Interviewer: A phenylalanine sits between a glycine and a proline in a loop of our target, a hemerythrin-like domain-containing protein from unclassified Elusimicrobiota. The binder is a nanobody, numbered sequentially along its chain, as is the target.

Target sequence: MKPAIKDLMDDHQVILKMLRALNGMCLRLGEGKDVAAADLDAALDFIKTFADFCHHGKEEDILFPAMAEVGFPREGGPVAVMLMEHEQGRADVRSLSAALERARSGDSAALKDVSRSVMGYASLLSAHIGKEDNILYPMAMDAIPEARWKVLKNEFDLVESERMGPKRRAGYAALVDRLLLAYPAPELARPSGGMCH

Starting nanobody: QVQLVESGGGSVQPGESLRLSCQASGRGFFPVDMAWYRQAPGKQRELVARIGVGGKTEYGDSAWGRFTISRDNTRNTVYLQMTSLNVEDTAVYYCNGKIVDLGGDMREYDYWGRGTQVTVSS

Here is the predicted structure of the unmutated complex.
């Protein structure tokens, strides 16, 4: 396994834990129980910073361009599918953020939209991660020349230092562990569709 | 669904040349590897040549030095230029593709054409 790919797959393990915590929050809301607004805000911050700004940044700015250099076009191929799913995830995050603002303003119907957005995001990201880990990353490792991988790893390290850093990364890992304890959910096989029950 | 359709087969005399073509058609697919295999009567199917996304090639022992694989990614077509044909090259030539289904789970599947006959006889 290439070190750069291991970094991305390690990020995926942290993200999958957050998706479990989100499912736990969704289950609790469906039972009519409280979920702390601060915990939803912290989860949203994780998604925007850890999952999108840092992790997808490594993919979009470094890995996918390197794949294009070896014949995986940005349009009309597997990379295009991944980019579209990143944008769909961003759309789900915007819907979640808007629903949280409505709930904060006293709109009780917004909680259904919070749950719907969480379910959509978690389902999308779980399937997306499966495609990357099992299909896209193996294709990248097979096609990108060996000599290129050390350079990609160094470029990933720059993104990590500029957009994350060890203190903030540790804080996000602790956040995920705390939310899983506060909002437990079973680890489920990822099907098509939502996971809220 | 992806279909692979071969063309260019036929009968030739020893020393002559043939160019085989294989076109992948369908919706929502991406060919990763394309290859030519062949099967002579009574023999196992064997690799003739393979070409990857970036143009990296691999040749089977029977093809080395005489056959050239190439691909046109805009037409989703792979070619096999065969030169200096001899009787031992008589076989059914099959197109093979390792092709990603973009619309579903994005899994890689093997696709095979129906084959095209190449006959080399005096």
């Amino acid at each position: 396994m290439k070190p750069a790919i291991k970094d991305l797959m390690d990020d995926h393990q942290v993200i999958l834990k957050m998706l479990r915590a989100l499912n736990g929050m969704c289950l609790r809301l469906g039972e009519g129980k409280d979920v702390a607004a601060a915990d939803l805000d912290a989860a949203l911050d994780f998604i925007k910073t850890f999952a999108d700004f840092c992790h997808h940044g490594k993919e979009e700015d470094i890995l996918f361009p390197a794949m294009a250099e070896v014949g995986f076009p940005r349009e009309g191929g597997p990379v295009a599918v991944m980019l579209m799913e990143h944008e769909q995830g961003r759309a789900d995050v915007r819907s979640l953020s808007a629903a949280l603002e409505r709930a904060r303003s006293g709109d009780s119907a917004a909680l259904k939209d919070v749950s719907r957005s969480v379910m959509g995001y978690a389902s999308l990201l779980s399937a997306h991660i499966g495609k990357e880990d099992n299909i896209l990353y193996p294709m990248a490792m097979d096609a990108i020349p060996e000599a290129r991988w050390k350079v990609l790893k160094n470029e990933f390290d720059l993104v990590e230092s500029e957009r994350m850093g060890p203190k903030r990364r540790a804080g996000y890992a602790a956040l995920v562990d705390r939310l899983l304890l506060a909002y437990p959910a079973p680890e489920l096989a990822r099907p098509s569709g939502g996971m809220c029950h | 669904q992806v279909q692979l359709v071969e063309s260019g087969g036929g009968s030739v005399q020893p020393g002559e040349s043939l160019r085989l073509s294989c076109q992948a058609s369908g919706r929502g697919f991406f060919p990763v590897d394309m290859a030519w295999y062949r099967q002579a009567p009574g023999k196992q199917r064997e690799l003739v040549a393979r070409i990857g996304v970036g143009g990296k090639t691999e040749y089977g022992d029977s093809a080395w030095g005489r056959f050239t694989i190439s691909r046109d990614n805009t037409r989703n077509t792979v070619y096999l230029q065969m030169t200096s044909l001899n009787v031992e090259d008589t076989a059914v030539y099959y197109c093979n593709g390792k092709i990603v289904d973009l619309g579903g789970d994005m899994r890689e599947y093997d696709y095979w054409g129906r084959g095209t006959q190449v006959t080399v006889s005096s």

How do the two meet?

Designer: That residue is the target's Phe72. The binder's Phe30, in CDR1, rests against it, Pro73, Gly77 and Pro78. In CDR2, Val53 contacts Gly71 and Phe72, while Gly54 forms a backbone-to-backbone hydrogen bond with Val70. In CDR3, Leu102 covers Gly77, Pro78 and Val81, and Met106 spans the helical residues Pro78, Val81, Met82, Lys131 and Ile135. All structures and outcomes here are computed, with nothing measured in a laboratory.

Interviewer: Each candidate puts substitutions into the template, the best design so far. What does p.Phe30Arg/p.Val100Asp/p.Gly104Ser do?

Designer: It is a much poorer predicted binder, with no reliable placement on the target. Besides Phe30's loop contacts, the template has Val100 grazing the target's Met139 and Gly104 grazing Lys131. Putting charges against largely nonpolar surface is a plausible cause.

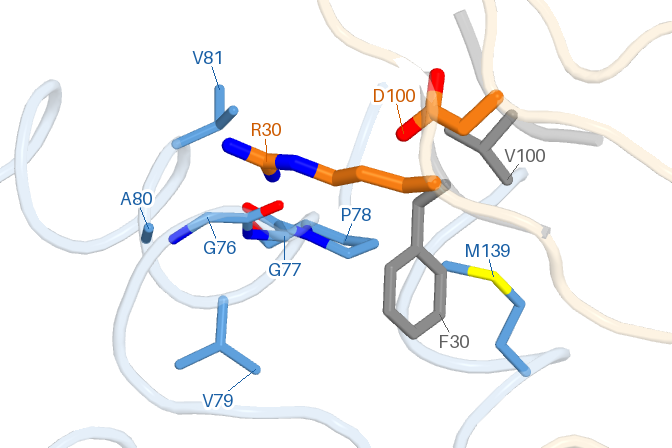
p.Phe30Arg/p.Val100Asp overlaid on the template's pose near target Pro78, Val81 and Met139, with old side chains gray, new ones orange and target residues blue. Only one of the repeated predictions is pictured each time, with dashes for its possible hydrogen bonds; the description keeps to bonds found in a majority of the models.

Interviewer: And p.Val53Thr/p.Gly104Ala/p.Met106Pro?

Designer: The modelled interaction gets much weaker, and the binder shifts. Pro106 keeps only Lys131 from methionine's broad patch, probably for lack of reach. Thr53 holds Phe72 but trades Gly71 for Ala143 and a backbone hydrogen bond to Asp142, while Ala104 still brushes Lys131. The binder's Leu102 leaves Gly77 and gains Met82, Ile135 and a backbone hydrogen bond to Lys131, and Gly54 loses its bond to Val70.

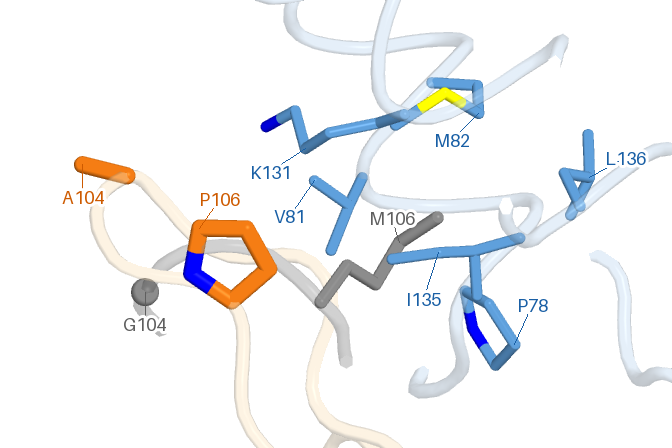
p.Met106Pro/p.Gly104Ala beside target Pro78, Val81, Met82, Lys131 and Ile135.

Interviewer: What about p.Phe30Leu/p.Asp105Gln?

Designer: It scores far below the template and has no dependable binding position. Leucine is nonpolar but lacks the flat ring that lies against the target's Phe72 and prolines. The binder also gives up the charge of Asp105, which lightly touches Lys131 and Ile135.

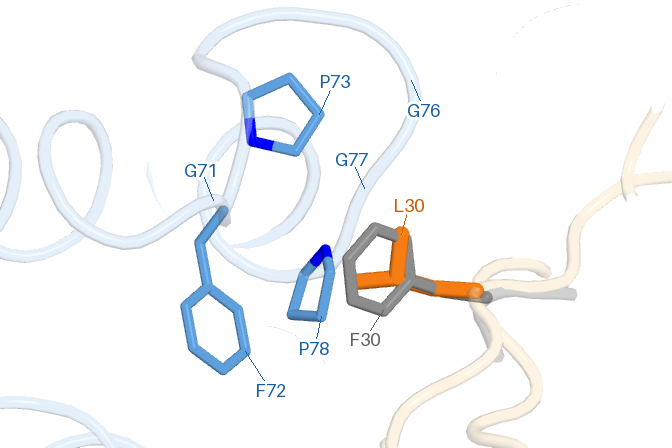
p.Phe30Leu overlaid on the template's pose near target Phe72, Pro73 and Pro78.

Interviewer: Suppose alanine accompanies that leucine, in p.Phe30Leu/p.Asp105Ala?

Designer: The predicted effect is strongly negative, again without a trustworthy pose. Both candidates remove the ring and the acid near the target's Lys131, so they cannot tell us which loss matters more.

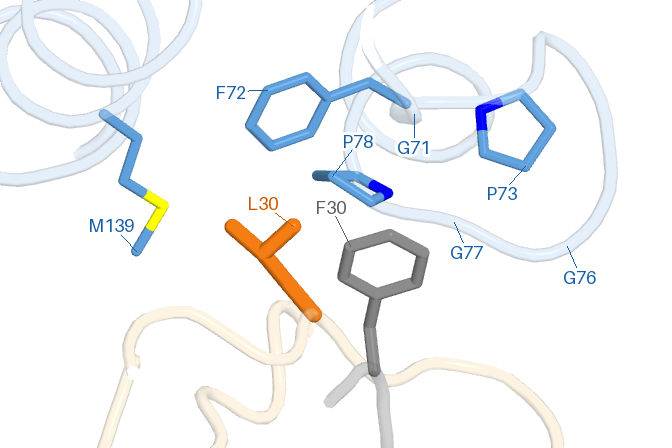
p.Phe30Leu with target Phe72, Pro73, Pro78 and Met139.

Interviewer: How does p.Val53Leu/p.Met106Gly fare?

Designer: It is predicted to destabilize the complex severely, leaving the binder's position uncertain. Glycine offers no side chain to the helical patch that Met106 covers, and the longer Leu53 may crowd the target's Gly71 and Phe72.

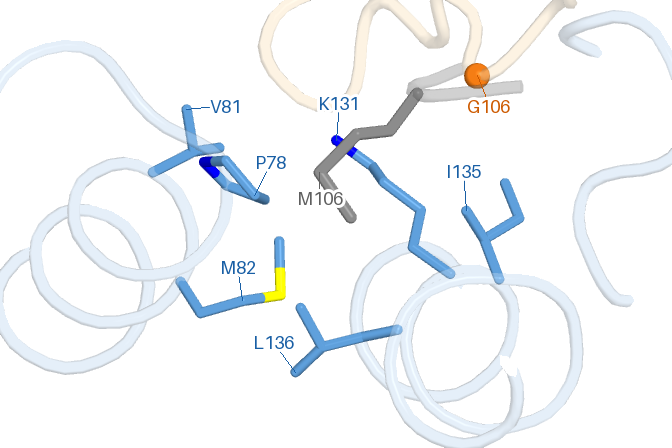
p.Met106Gly beside target Pro78, Val81, Met82, Lys131 and Ile135.

Interviewer: Take p.Leu102Pro/p.Met106Phe/p.Arg107Glu, all in CDR3.

Designer: This scores far below the template, and no convincing complex emerges. Proline constrains the backbone where Leu102 meets the target's Gly77, Pro78 and Val81, and a rigid ring may fit the helices less well than flexible methionine. The charge also reverses at position 107, where arginine only skims Ile135.

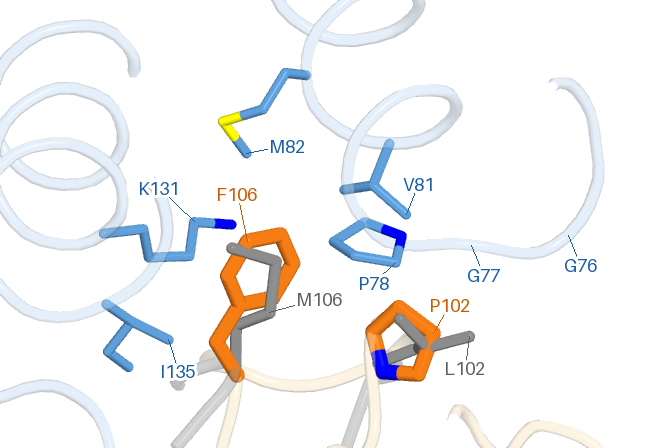
p.Met106Phe/p.Leu102Pro near target Gly77, Pro78, Val81, Met82 and Ile135.

Interviewer: And p.Phe30Ile/p.Leu102Pro/p.Met106Phe?

Designer: Here the modelled interaction is far weaker, with no settled pose. All three replaced binder residues touch the target's Pro78 in the template. The replacements are nonpolar too, which suggests that shape matters as well as hydrophobicity.

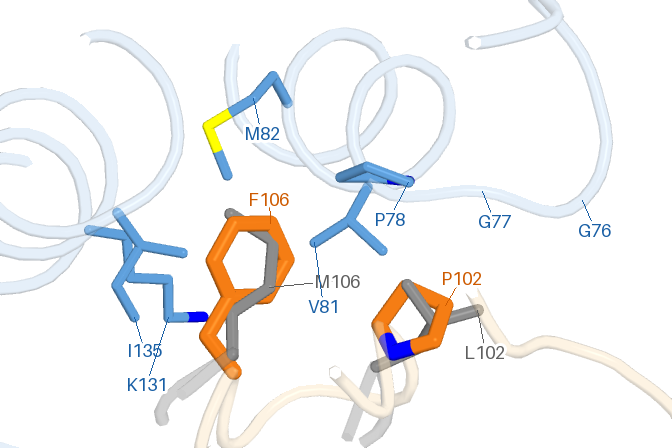
p.Met106Phe/p.Leu102Pro with target Pro78, Val81, Lys131 and Ile135.

Interviewer: What happens with p.Val32Ile/p.Met106Ile?

Designer: We get a much poorer predicted binder that cannot be placed reliably. Isoleucine branches near the backbone and may not reach across the target's Met82 and Ile135 as methionine does. Val32, in CDR1, only grazes Met139, but its enlargement could contribute.

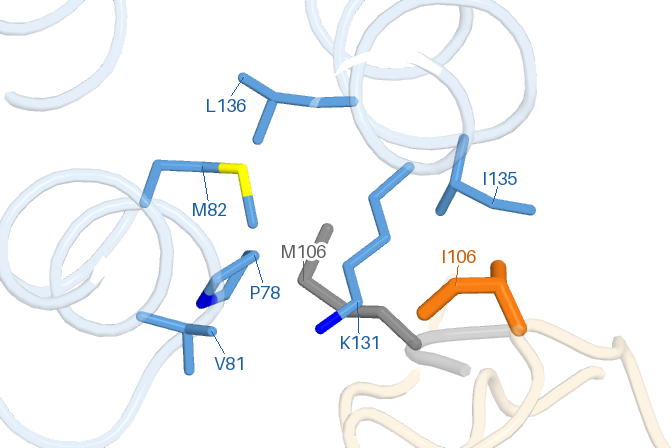
p.Met106Ile beside target Val81, Met82, Lys131 and Ile135.

Interviewer: Consider p.Phe30Ser/p.Val53His/p.Met106Gln.

Designer: The predicted effect is heavily negative, and the docking is unresolved. Ser30 and His53 bring polar groups to positions that face the target's Phe72. Gln106 has roughly methionine's length, but its amide probably suits Val81, Met82 and Ile135 poorly.

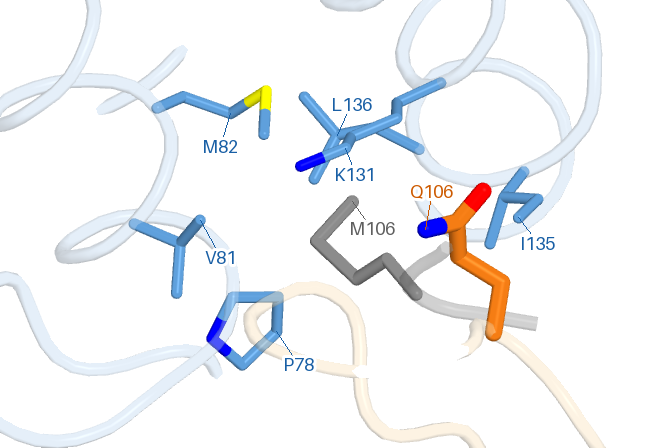
p.Met106Gln near target Pro78, Val81, Met82 and Ile135.

Interviewer: What does p.Gly54Ser/p.Gly103Ser/p.Glu108Gln do?

Designer: It is a better predicted binder and becomes the template. Ser54 keeps the backbone hydrogen bond to the target's Val70, and CDR3 positions 103 and 108 make no lasting contact before or after. The contacts don't explain the gain, though replacing glycines might steady the loops.

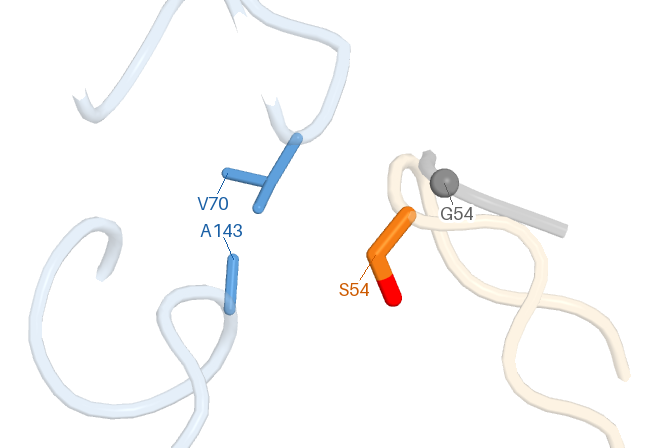
p.Gly54Ser with target Val70 and Ala143.

Interviewer: How about p.Gly28Asp/p.Val32His/p.Glu58Lys?

Designer: The modelled interaction gets stronger, so these substitutions carry forward too. His32 rests against the target's Met139, which valine merely brushed, and rings often pair well with methionine's sulfur. Phe30 loses its contact with Gly77. Positions 28 in CDR1 and 58 in CDR2 have no steady partner either way, so histidine is the likeliest contributor, although it isn't isolated.

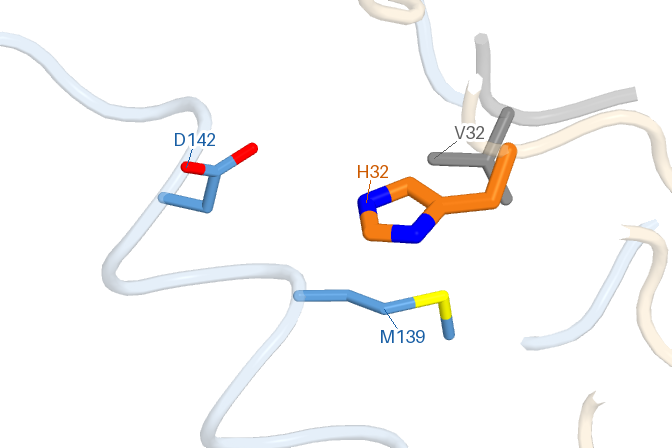
p.Val32His beside target Met139 and Asp142.

Interviewer: And p.His32Pro/p.Leu102Pro/p.Ser103Asn?

Designer: That is predicted to destabilize the complex greatly, and no credible pose remains. The binder gives up histidine's contact with Met139 and leucine's with Gly77, Pro78 and Val81, while the prolines may distort both loops. Ser103 has no regular contact to lose.

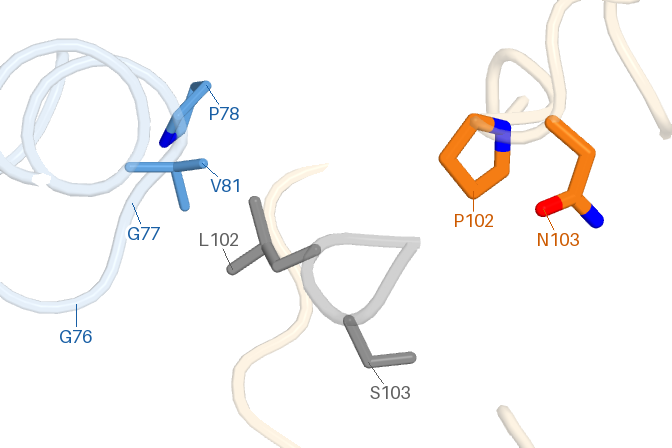
p.Leu102Pro/p.Ser103Asn overlaid on the template's pose near target Gly77, Pro78 and Val81.

Interviewer: What of p.Phe30Trp/p.Gly104Glu/p.Asp105Tyr?

Designer: It scores below the template. Phe30 by now touches the target's Phe72, Pro73, Pro78 and Met139, whereas Trp30 exchanges Pro73 and Met139 for Gly77, so the larger ring seems to sit differently. Glu104 retains glycine's backbone hydrogen bond to Lys131, and Tyr105 skims that lysine as aspartate does. The binder's Ser54 loses a contact with Ala143.

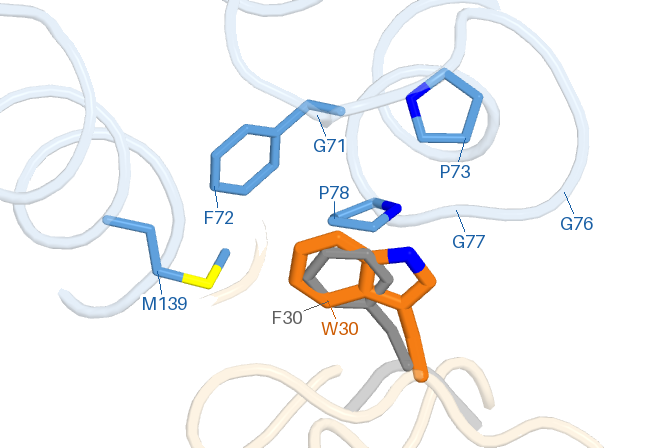
p.Phe30Trp among target Phe72, Pro73, Gly77, Pro78 and Met139.

Interviewer: Where does p.Phe30Leu/p.Val53Thr/p.Lys56Ser land?

Designer: Far below the template, with no dependable predicted pose. Both nonpolar partners of the target's Phe72 change, and serine is probably too short to replace the hydrogen bond from CDR2's Lys56 to the backbone of Asp142. Leu30 again accompanies a large loss, though never alone.

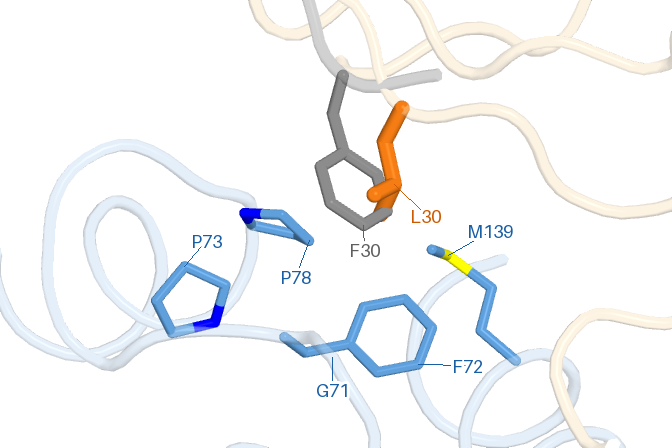
p.Phe30Leu near target Phe72, Pro73, Pro78 and Met139.

Interviewer: And p.His32Trp/p.Leu102Arg?

Designer: The modelled interaction weakens sharply. Arg102 lies along the target's Gly76 and Gly77 and hydrogen-bonds to the Gly76 backbone, but abandons leucine's contacts with Pro78 and Val81. Trp32 keeps Met139 and adds Asp142, Ser54 gains a contact with Val70, and the binder's Asp33 no longer sits near the like-charged Asp142. Those apparent gains may not repay the lost nonpolar cover or tryptophan's bulk.

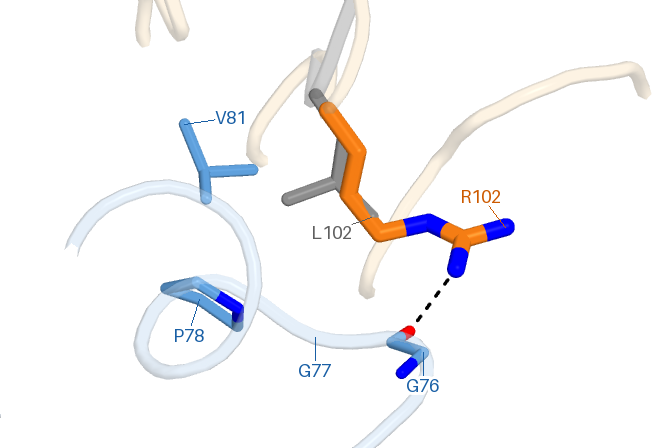
p.Leu102Arg with target Gly76, Gly77, Pro78 and Val81.

Interviewer: What does p.Asp33Ser/p.Leu102Tyr give?

Designer: The predicted effect is positive, making this the template. Ser33, in CDR1, has no steady contact but removes a negative charge beside the target's Asp142. Tyr102 gives up Pro78, yet keeps Gly77 and Val81 and adds a hydrogen bond to the Gly77 backbone. Tyrosine offers both a nonpolar face and a polar tip, which may suit this junction of loop and helix. Elsewhere, Asp105 forms a salt bridge with Lys131 as Gly104 loses its bond there, and Gln108 meets Ile135. Either substitution could drive the gain.

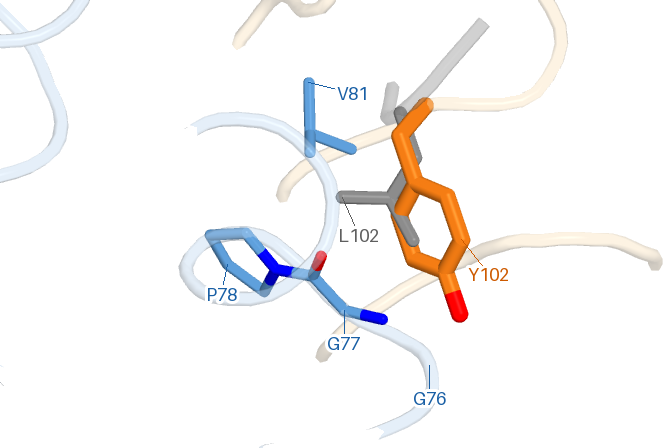
p.Leu102Tyr beside target Gly77, Pro78 and Val81.

Interviewer: And p.His32Met/p.Ser54Val?

Designer: It is a far poorer predicted binder. Met32 keeps the target's Met139 and adds Phe72, while position 54 moves from Ala143 to Val70. The binder's Val100 gains Ile135 and Tyr102 gains Pro78, but Val53 loses Gly71, Gln108 loses Ile135, and the Asp105 salt bridge breaks. Extra nonpolar bulk here seems to disturb contacts across the interface.

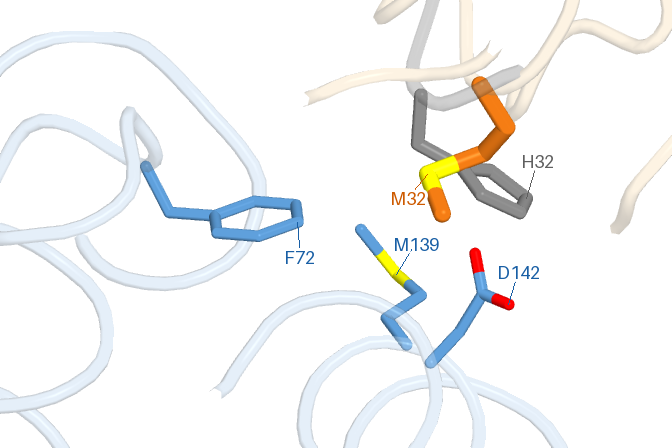
p.His32Met near target Phe72, Met139 and Asp142.

Interviewer: Which design comes out best overall?

Designer: The one carrying p.Gly28Asp/p.Val32His/p.Asp33Ser/p.Gly54Ser/p.Glu58Lys/p.Leu102Tyr/p.Gly103Ser/p.Glu108Gln. It scores far above the starting nanobody, and its interface is predicted with confidence.

Final sequence: QVQLVESGGGSVQPGESLRLSCQASGRDFFPHSMAWYRQAPGKQRELVARIGVSGKTKYGDSAWGRFTISRDNTRNTVYLQMTSLNVEDTAVYYCNGKIVDYSGDMRQYDYWGRGTQVTVSS

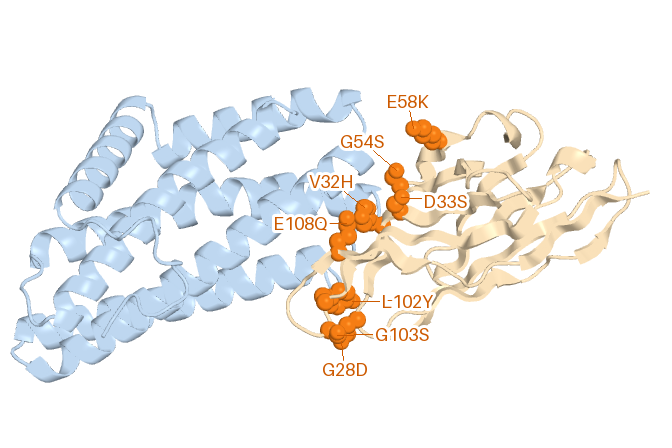
The whole final complex, with the target pale blue, the binder pale orange and side chains that differ from the start as orange spheres.

Interviewer: So what does this target want from a binder?

Designer: The predictions favor a nonpolar core of particular shapes. Keep the binder's Phe30 against the target's Phe72, Pro73, Pro78 and Met139, Val53 against Gly71 and Phe72, and flexible Met106 across Pro78, Val81, Met82, Lys131 and Ile135. Every candidate replacing one of these does worse, though always with other substitutions present.

Around that core, they favor histidine at binder position 32 against Met139, a small serine at 54 by Ala143, and Val100 on Pro78 and Met139. Tyrosine at 102 covers Val81 while bonding to the Gly77 backbone, an acid at 105 pairs with Lys131, and Gln108 rests on Ile135.

They argue against an acid at 33 beside Asp142, prolines at binder positions 32, 102 or 106, and polar or charged replacements in the core. Be wary, too, of a new contact that comes at the expense of the nonpolar surface around the target's Pro78 and Val81.